# A nanobody against a Jatrophihabitans helix-turn-helix protein

The target is a helix-turn-helix protein from Jatrophihabitans sp. GAS493, or possibly one domain of it: MTTMTESPTVDLDQAAAICGVSKATIRKWVQRQHIRRLPGGRYDVHELLHWIDTRDPDALFARAGIAMRDRP

The starting binder is a nanobody (VHH): QVQLVESGGGSVQAGGSLRLSCAASGSAVMIVIMGWFRQAPGKEREGVAALIVFSGRTYYADSVKGRFTVSLDNAKNTVYLQMNSLKPEDTALYYCAALVLDSDSSGNLYMKDYWGQGTQVTVSA

Co-folded model of the target and the binder:
Amino acid sequence: MTTMTESPTVDLDQAAAICGVSKATIRKWVQRQHIRRLPGGRYDVHELLHWIDTRDPDALFARAGIAMRDRP
Amino acid sequence: QVQLVESGGGSVQAGGSLRLSCAASGSAVMIVIMGWFRQAPGKEREGVAALIVFSGRTYYADSVKGRFTVSLDNAKNTVYLQMNSLKPEDTALYYCAALVLDSDSSGNLYMKDYWGQGTQVTVSA
Repeated sequence: MTTMTESPTVDLDQAAAICGVSKATIRKWVQRQHIRRLPGGRYDVHELLHWIDTRDPDALFARAGIAMRDRP
Repeated sequence: QVQLVESGGGSVQAGGSLRLSCAASGSAVMIVIMGWFRQAPGKEREGVAALIVFSGRTYYADSVKGRFTVSLDNAKNTVYLQMNSLKPEDTALYYCAALVLDSDSSGNLYMKDYWGQGTQVTVSA
């Protein structure tokens, strides 16, 4: 059973791992105000995933092995 | 840990419709994507349709666009595949799959795939 409650937070290492990018890229995203750095150097998982989907609509589907087709 | 149980498969004539269901149970931090794959004999498994749970955005393979619709009932943790205008080439074993965010005993989060056992869809000419 999945929880529909508050999004979990993760540290910088985990944020980079979840997003499949470097820590430097996560920091750049904060600098560019695409995502927020929370107290204690934490990152909101929903915010991270939403940003990934916004910048590349195929990225999450490709990570799941579902979308290997052309996209608009 | 998540379990996925498909239902709704069967045999229909070309032009017919079927609705597949996939109920998710167990526990995880969150389900990121739920979707459907299919595999016909002698062919590679292919993605059919999927849905990003937090946004509702969908993906469809070109071969099913306009005929299949994926949808989610969040209250039931169940994803559906409405299959209309079925063709013999849609004959396959259909699998439900989910990409979830899970946690280990230390609280570290990681992404993991879960799969159902599959449900057979057979479309006769």

Residues are numbered sequentially along each chain, without an antibody numbering scheme. All complexes here are models, and the binding outcomes are predicted from them rather than measured.

The site is largely helical and hydrophobic. The binder's CDR1 reaches target Pro8, His46 and Leu49, and CDR2 covers the stretch from target Leu49 to Ile66, including the acidic Asp53. CDR3 meets target Val10, Ile18, Val45 and Ala64, while framework Phe37 lies against target Gly65 and Ile66.

Substitutions are always in the binder. Each variant is built on and compared with the template, the best design up to that point.

## CDR1 and CDR2 near target Leu49

The first variant combines F54I and T58D. Phe54 rests on target Leu49, His50 and Leu60, while Thr58 grazes target Phe61. The prediction is a loss in affinity. Ile54 no longer reaches target Leu60, Asp58 has no steady contact, and a new hydrogen bond from binder Ser55 to target Asp53 does not compensate. The smaller side chain at 54 may cover the helix less well, though the acid could also contribute.

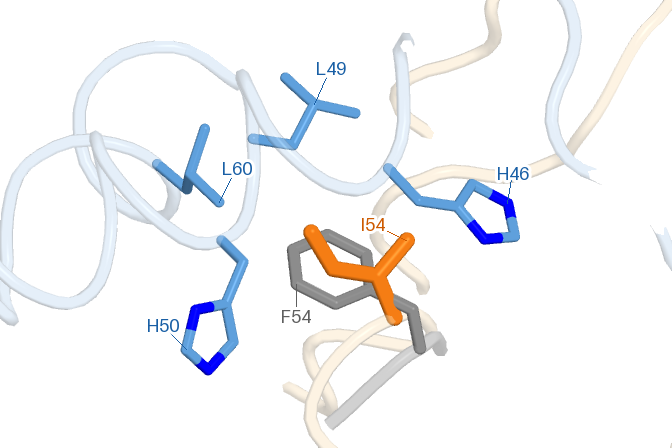
F54I beside target His46, Leu49, His50 and Leu60, with the old side chain in gray, the new in orange and target residues in blue. In every panel, a dashed line is a polar contact in that particular model; only those that persist from model to model count as bonds in the text.

V29I, V32A, A50T and L109N alter residues that touch, respectively, target Pro8, Leu49, the Phe61/Ile66 pair and Val10. Modeled binding is severely impaired. No reliable pose emerges, so the contacts cannot explain why, although shrinking or adding polarity to several nonpolar contacts is a plausible cause.

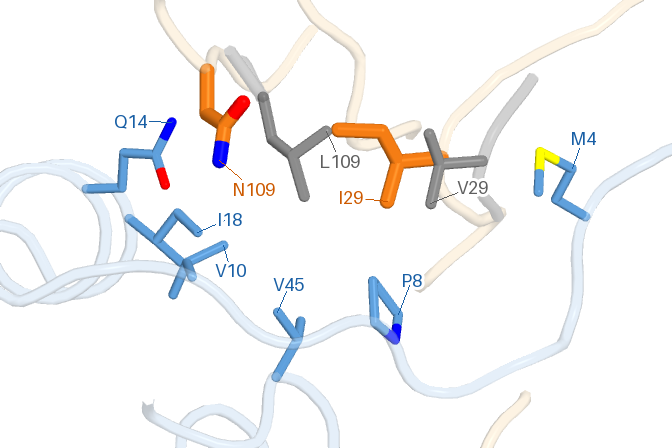
L109N and V29I, with target Pro8, Val10, Gln14 and Ile18.

A28V and M30L change CDR1, where Ala28 brushes target Met1 and Met30 lies on target His46 and Leu49. Binding would probably improve, and this variant becomes the template. Val28 makes no steady contact, Leu30 keeps only target His46, and binder Leu109 gains target Gln14 as Phe54 loses target Leu60. These contacts offer no clear explanation; less flexible side chains may help settle the loop.

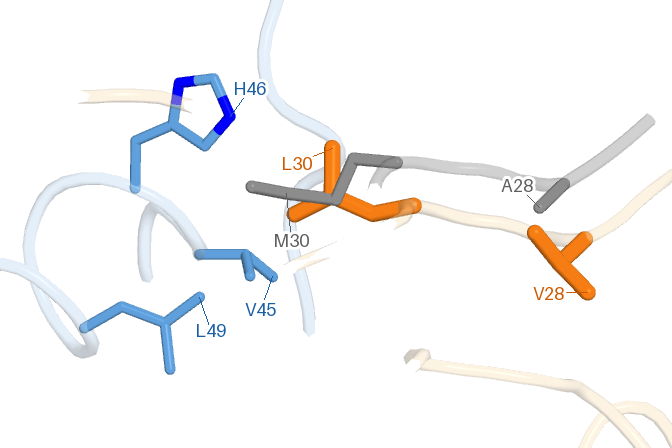
M30L and A28V, with target Val45, His46 and Leu49.

## CDR2 around target Asp53 and Phe61

I52R and L99S replace an isoleucine on target Leu60 and Phe61 and a leucine on target Arg63 and Ala64. They render the binder far less potent in the prediction. Arg52 forms a salt bridge with target Asp53, but Ser99 makes only glancing contacts, the pose shifts, and binder Arg57 loses its hydrogen bond to the target backbone. An extra ion pair apparently cannot make up for the disturbed packing.

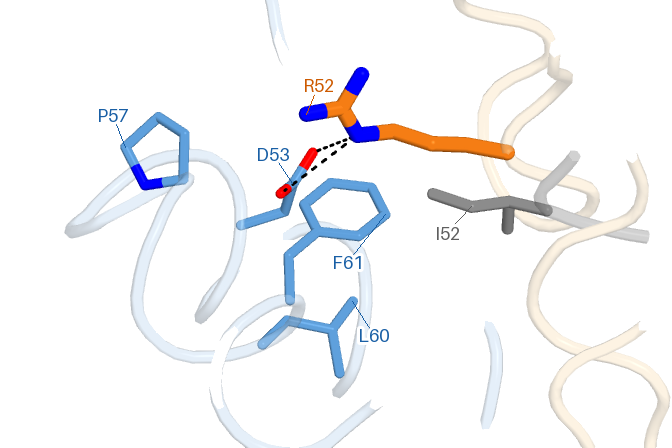
I52R, with target Asp53, Pro57, Leu60 and Phe61.

Next come R57V and Y59L. Arg57 forms a salt bridge with target Asp53, packs against target Pro57 and hydrogen-bonds to its backbone; Tyr59 covers target Phe61, Ile66 and Ala67. The computed verdict is a large loss. Leu59 touches target Phe61 and Met68 in a shifted pose. Valine can supply neither of arginine's polar interactions, which likely accounts for part of the drop.

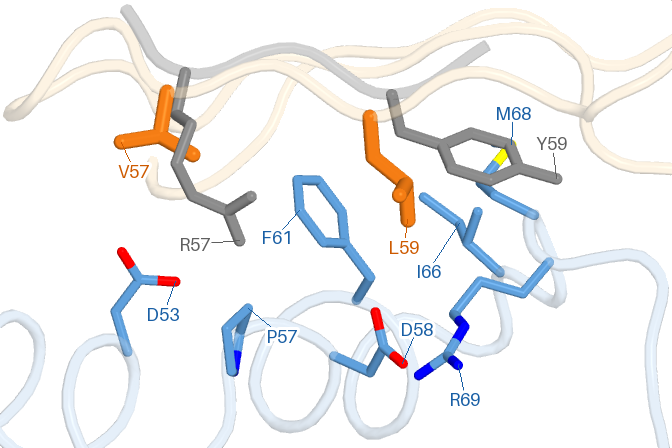
Y59L and R57V, with target Asp53, Pro57, Phe61, Ile66 and Met68.

I52L, S55A, T58D and Y59H all fall in CDR2. Ile52 and Tyr59 share target Phe61, Thr58 skims it, and Ser55 has no steady partner. Predicted affinity falls sharply. Leu52 keeps the old contacts and adds target Asp53, while Ala55 and Asp58 have no steady contacts. His59 retains only target Phe61, making its smaller, more polar ring a suspect, though not an isolated one.

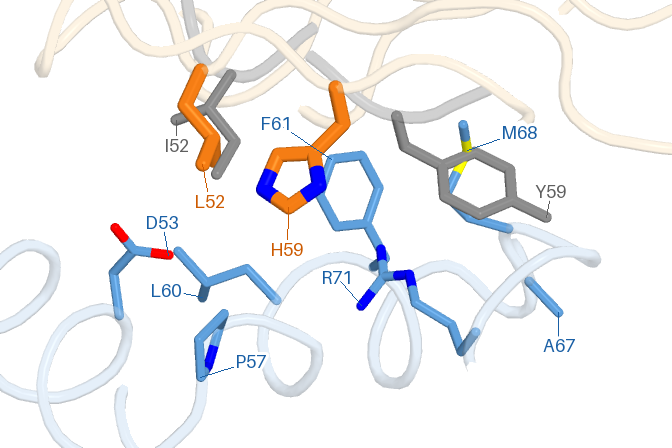
Y59H and I52L, with target Asp53, Leu60, Phe61 and Ala67.

L51F alone enlarges a residue at the very edge of target Phe61. The model gives impaired binding. Phe51 has no steady target contact, so the cost is probably indirect, perhaps from crowding within the nanobody beneath CDR2.

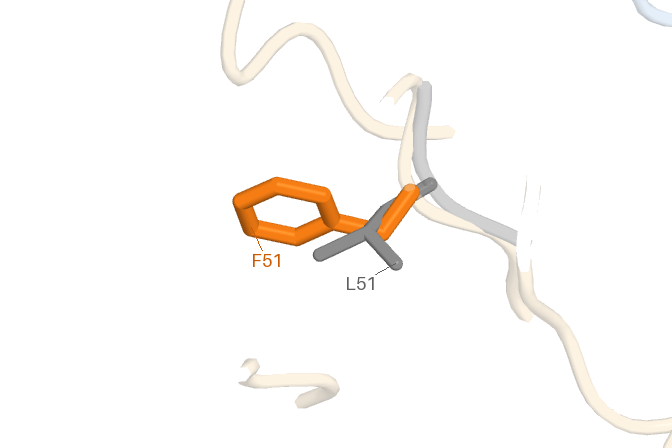
L51F, with no target residue close enough to be drawn.

R57L and T58L replace the arginine that holds target Asp53 and Pro57, and the threonine that grazes target Phe61. Binding would probably be badly compromised. Both leucines make only marginal contact, and binder Ile33 and Tyr59 lose target Ala64 and Ile66, respectively. As with valine, a nonpolar residue at 57 seems a poor partner for the target's carboxylate.

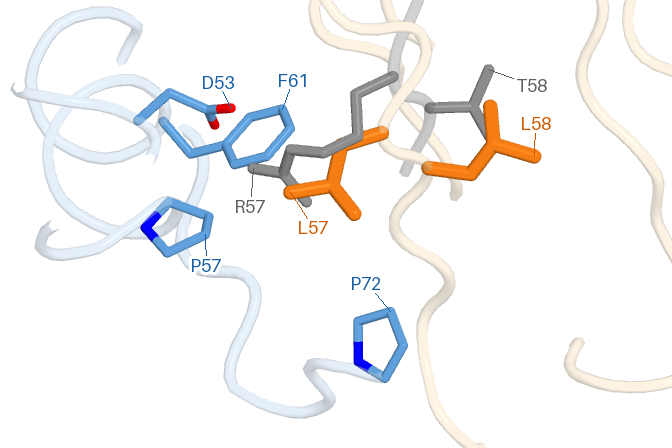
R57L and T58L, with target Asp53, Pro57, Phe61 and Pro72.

F54H and Y59F exchange one aromatic ring for another at each position. In the template, Phe54 touches target His46, Leu49 and His50, and Tyr59 touches target Phe61, Ile66 and Ala67. The resulting binder is predicted to be much less potent. His54 loses target His50, Phe59 loses target Ile66, and binder Leu109 leaves target Val10. Aromatic character alone appears insufficient in at least one of these positions.

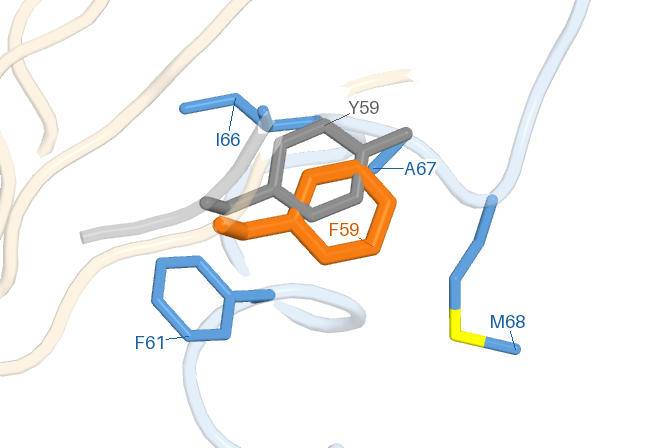
Y59F, with target Phe61, Ile66, Ala67 and Met68.

L51W, F54S, R57Y and T58W change Phe54 on the target helix, Arg57 at target Asp53, and two residues bordering target Phe61. The modeled result is a large loss, with no dependable pose. Removing both the ring and the charge while adding two bulky tryptophans could disrupt CDR2 in several ways.

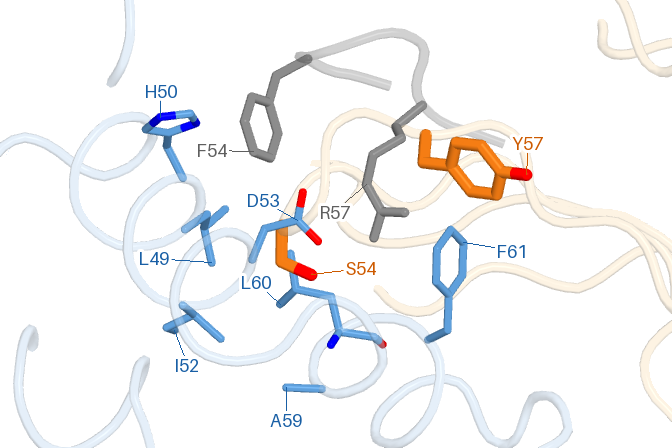
F54S and R57Y, with the variant laid onto the earlier design's pose near target Leu49, His50, Asp53 and Phe61.

I31Y, V53N, R57W and L109Q span all three loops. Ile31 has no steady contact, Val53 brushes target Thr2 and Met4, Arg57 pairs with target Asp53, and Leu109 lies on target Val10 and Gln14. Predicted affinity drops steeply. The pose is too uncertain to interpret, although tryptophan cannot preserve the salt bridge.

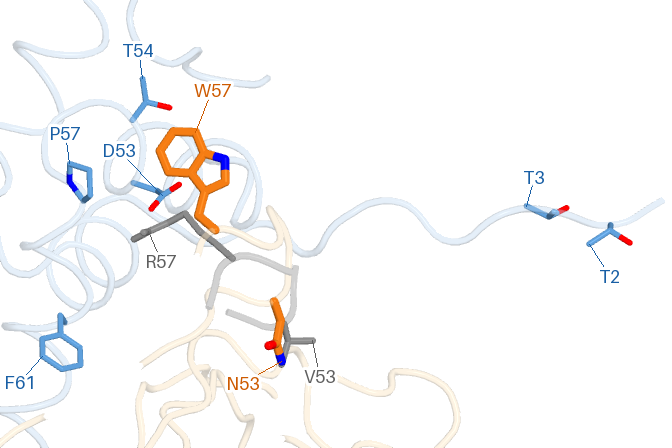
R57W and V53N, with target Thr2, Thr3, Asp53, Pro57 and Phe61.

## CDR3 and the neighboring loop contacts

D113N alone changes a CDR3 acid that only grazes target Arg63 and Ala64. Modeled binding improves, and this variant becomes the template. Asn113 hydrogen-bonds to the backbone of target Arg63 and packs against target Ala64. An acid might seem the natural partner for arginine, but the likely opportunity is a backbone carbonyl, to which an amide can donate a hydrogen bond and a carboxylate cannot.

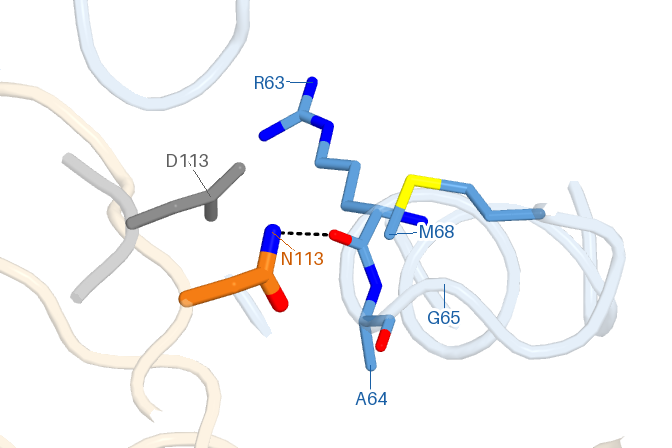
D113N, with target Arg63, Ala64, Gly65 and Met68.

L30M, R57K, Y59K and L109E replace residues on, respectively, target His46, Asp53/Pro57, Phe61/Ile66 and Gln14/Ile18. Binding would probably be far weaker. Met30 broadens its contacts, Lys57 keeps the salt bridge and backbone hydrogen bond, and Lys59 pairs with target Asp58. However, Lys59 loses target Ile66 and Glu109 makes only slight contact. Placing charges on these largely nonpolar patches may cost more than the ion pairs return.

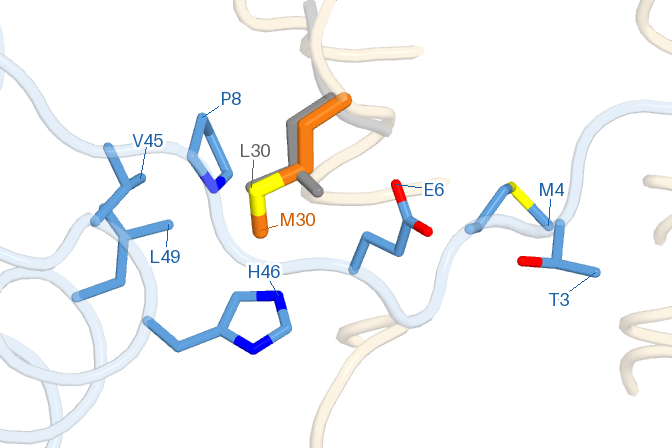
L30M, with target Met4, Pro8, Val45, His46 and Leu49.

V29S, I33V, A50H and L109V alter Val29 on target Pro8, Ile33 on target Leu60, Phe61 and Ala64, Ala50 on target Phe61, and Leu109 on target Gln14 and Ile18. Predicted potency is greatly reduced. The pose shifts, Ser29 and Val33 are left with faint contacts, Val109 loses target Ile18, and binder Arg57 loses its backbone hydrogen bond. Histidine may be too bulky against target Phe61, but the effects cannot be separated.

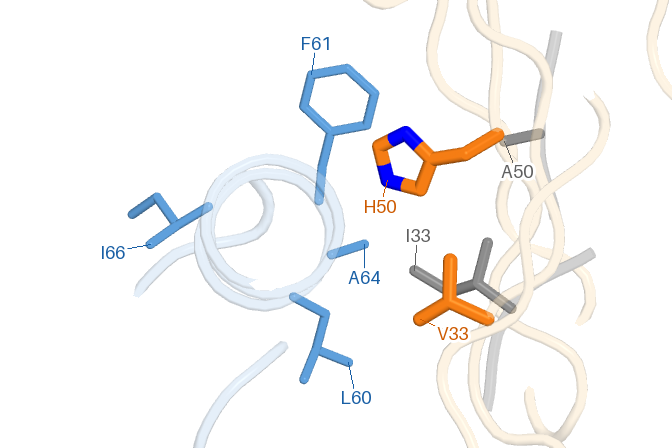
I33V and A50H, with target Leu60, Phe61, Ala64 and Ile66.

V29I, I33V, I52L and V53T act on the same Val29 and Ile33 contacts, plus Ile52 on target Phe61 and Val53 on target Met4. The computed verdict is a gain, making this the template. Ile29 and Val33 preserve their predecessors' contacts, Leu52 adds target Asp53, and Thr53 loosens from target Met4. Binder Leu30 gains target Met4, while Val32 and Phe54 gain target Leu60, suggesting a closer overall fit. V29I, I33V and I52L each appeared earlier in a much poorer variant, so a combination's result says little about any one member.

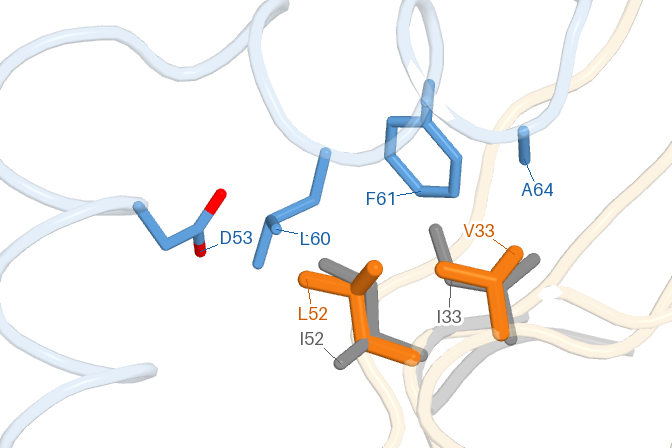
I33V and I52L, with target Asp53, Leu60, Phe61 and Ala64.

N113D restores the acid where Asn113 hydrogen-bonds to the backbone of target Arg63. The prediction is a loss in affinity. Asp113 has no steady contact, and binder Leu109 loses target Val10. The reversal supports a role for the amide's hydrogen bond.

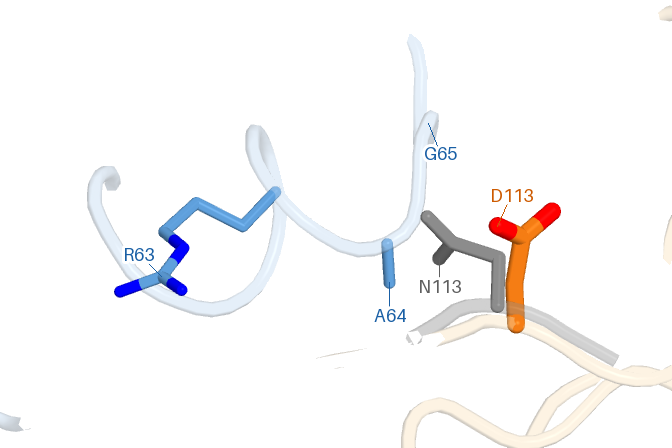
N113D, with target Arg63, Ala64 and Gly65.

## What the target wants from a binder

The best design carries A28V, V29I, M30L, I33V, I52L, V53T and D113N. It is predicted to bind far better than the start, with a confidently modeled interface.

Its sequence is: QVQLVESGGGSVQAGGSLRLSCAASGSVILIVVMGWFRQAPGKEREGVAALLTFSGRTYYADSVKGRFTVSLDNAKNTVYLQMNSLKPEDTALYYCAALVLDSDSSGNLYMKNYWGQGTQVTVSA

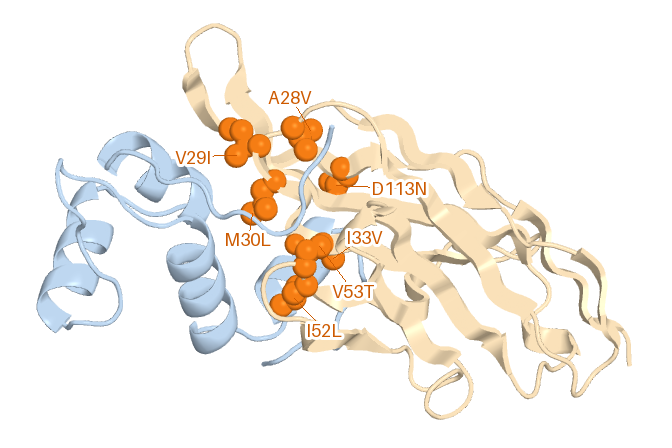
The whole final complex, with the target in pale blue, the binder in pale orange and side chains that differ from the start as orange spheres.

The predictions favor close nonpolar packing over target Leu49, Leu60, Phe61 and Ala64. Binder positions 32, 33 and 52 supply medium-sized aliphatic side chains, with a small alanine at 50 and the rings of Phe54 and Tyr59 alongside. Around this center, Ile29 covers target Pro8, Leu30 covers target Met4 and His46, Leu99 meets target Arg63 and Ala64, and Leu109 spans target Val10, Gln14 and Ile18.

Two polar contacts complete the favored pattern: Arg57 with target Asp53 and the Pro57 backbone, and Asn113 with the target Arg63 backbone. The asparagine has the most direct support, having been tested alone in both directions. Every variant replacing Phe54, Arg57, Tyr59 or Leu109 is predicted to bind worse, but each also carries other substitutions.

The models argue against an aromatic ring at 51 and aspartate at 113. Less directly, they discourage bulk at 50, nonpolar residues at 57, and trading hydrophobic contacts for polar or charged ones, even when a new salt bridge forms.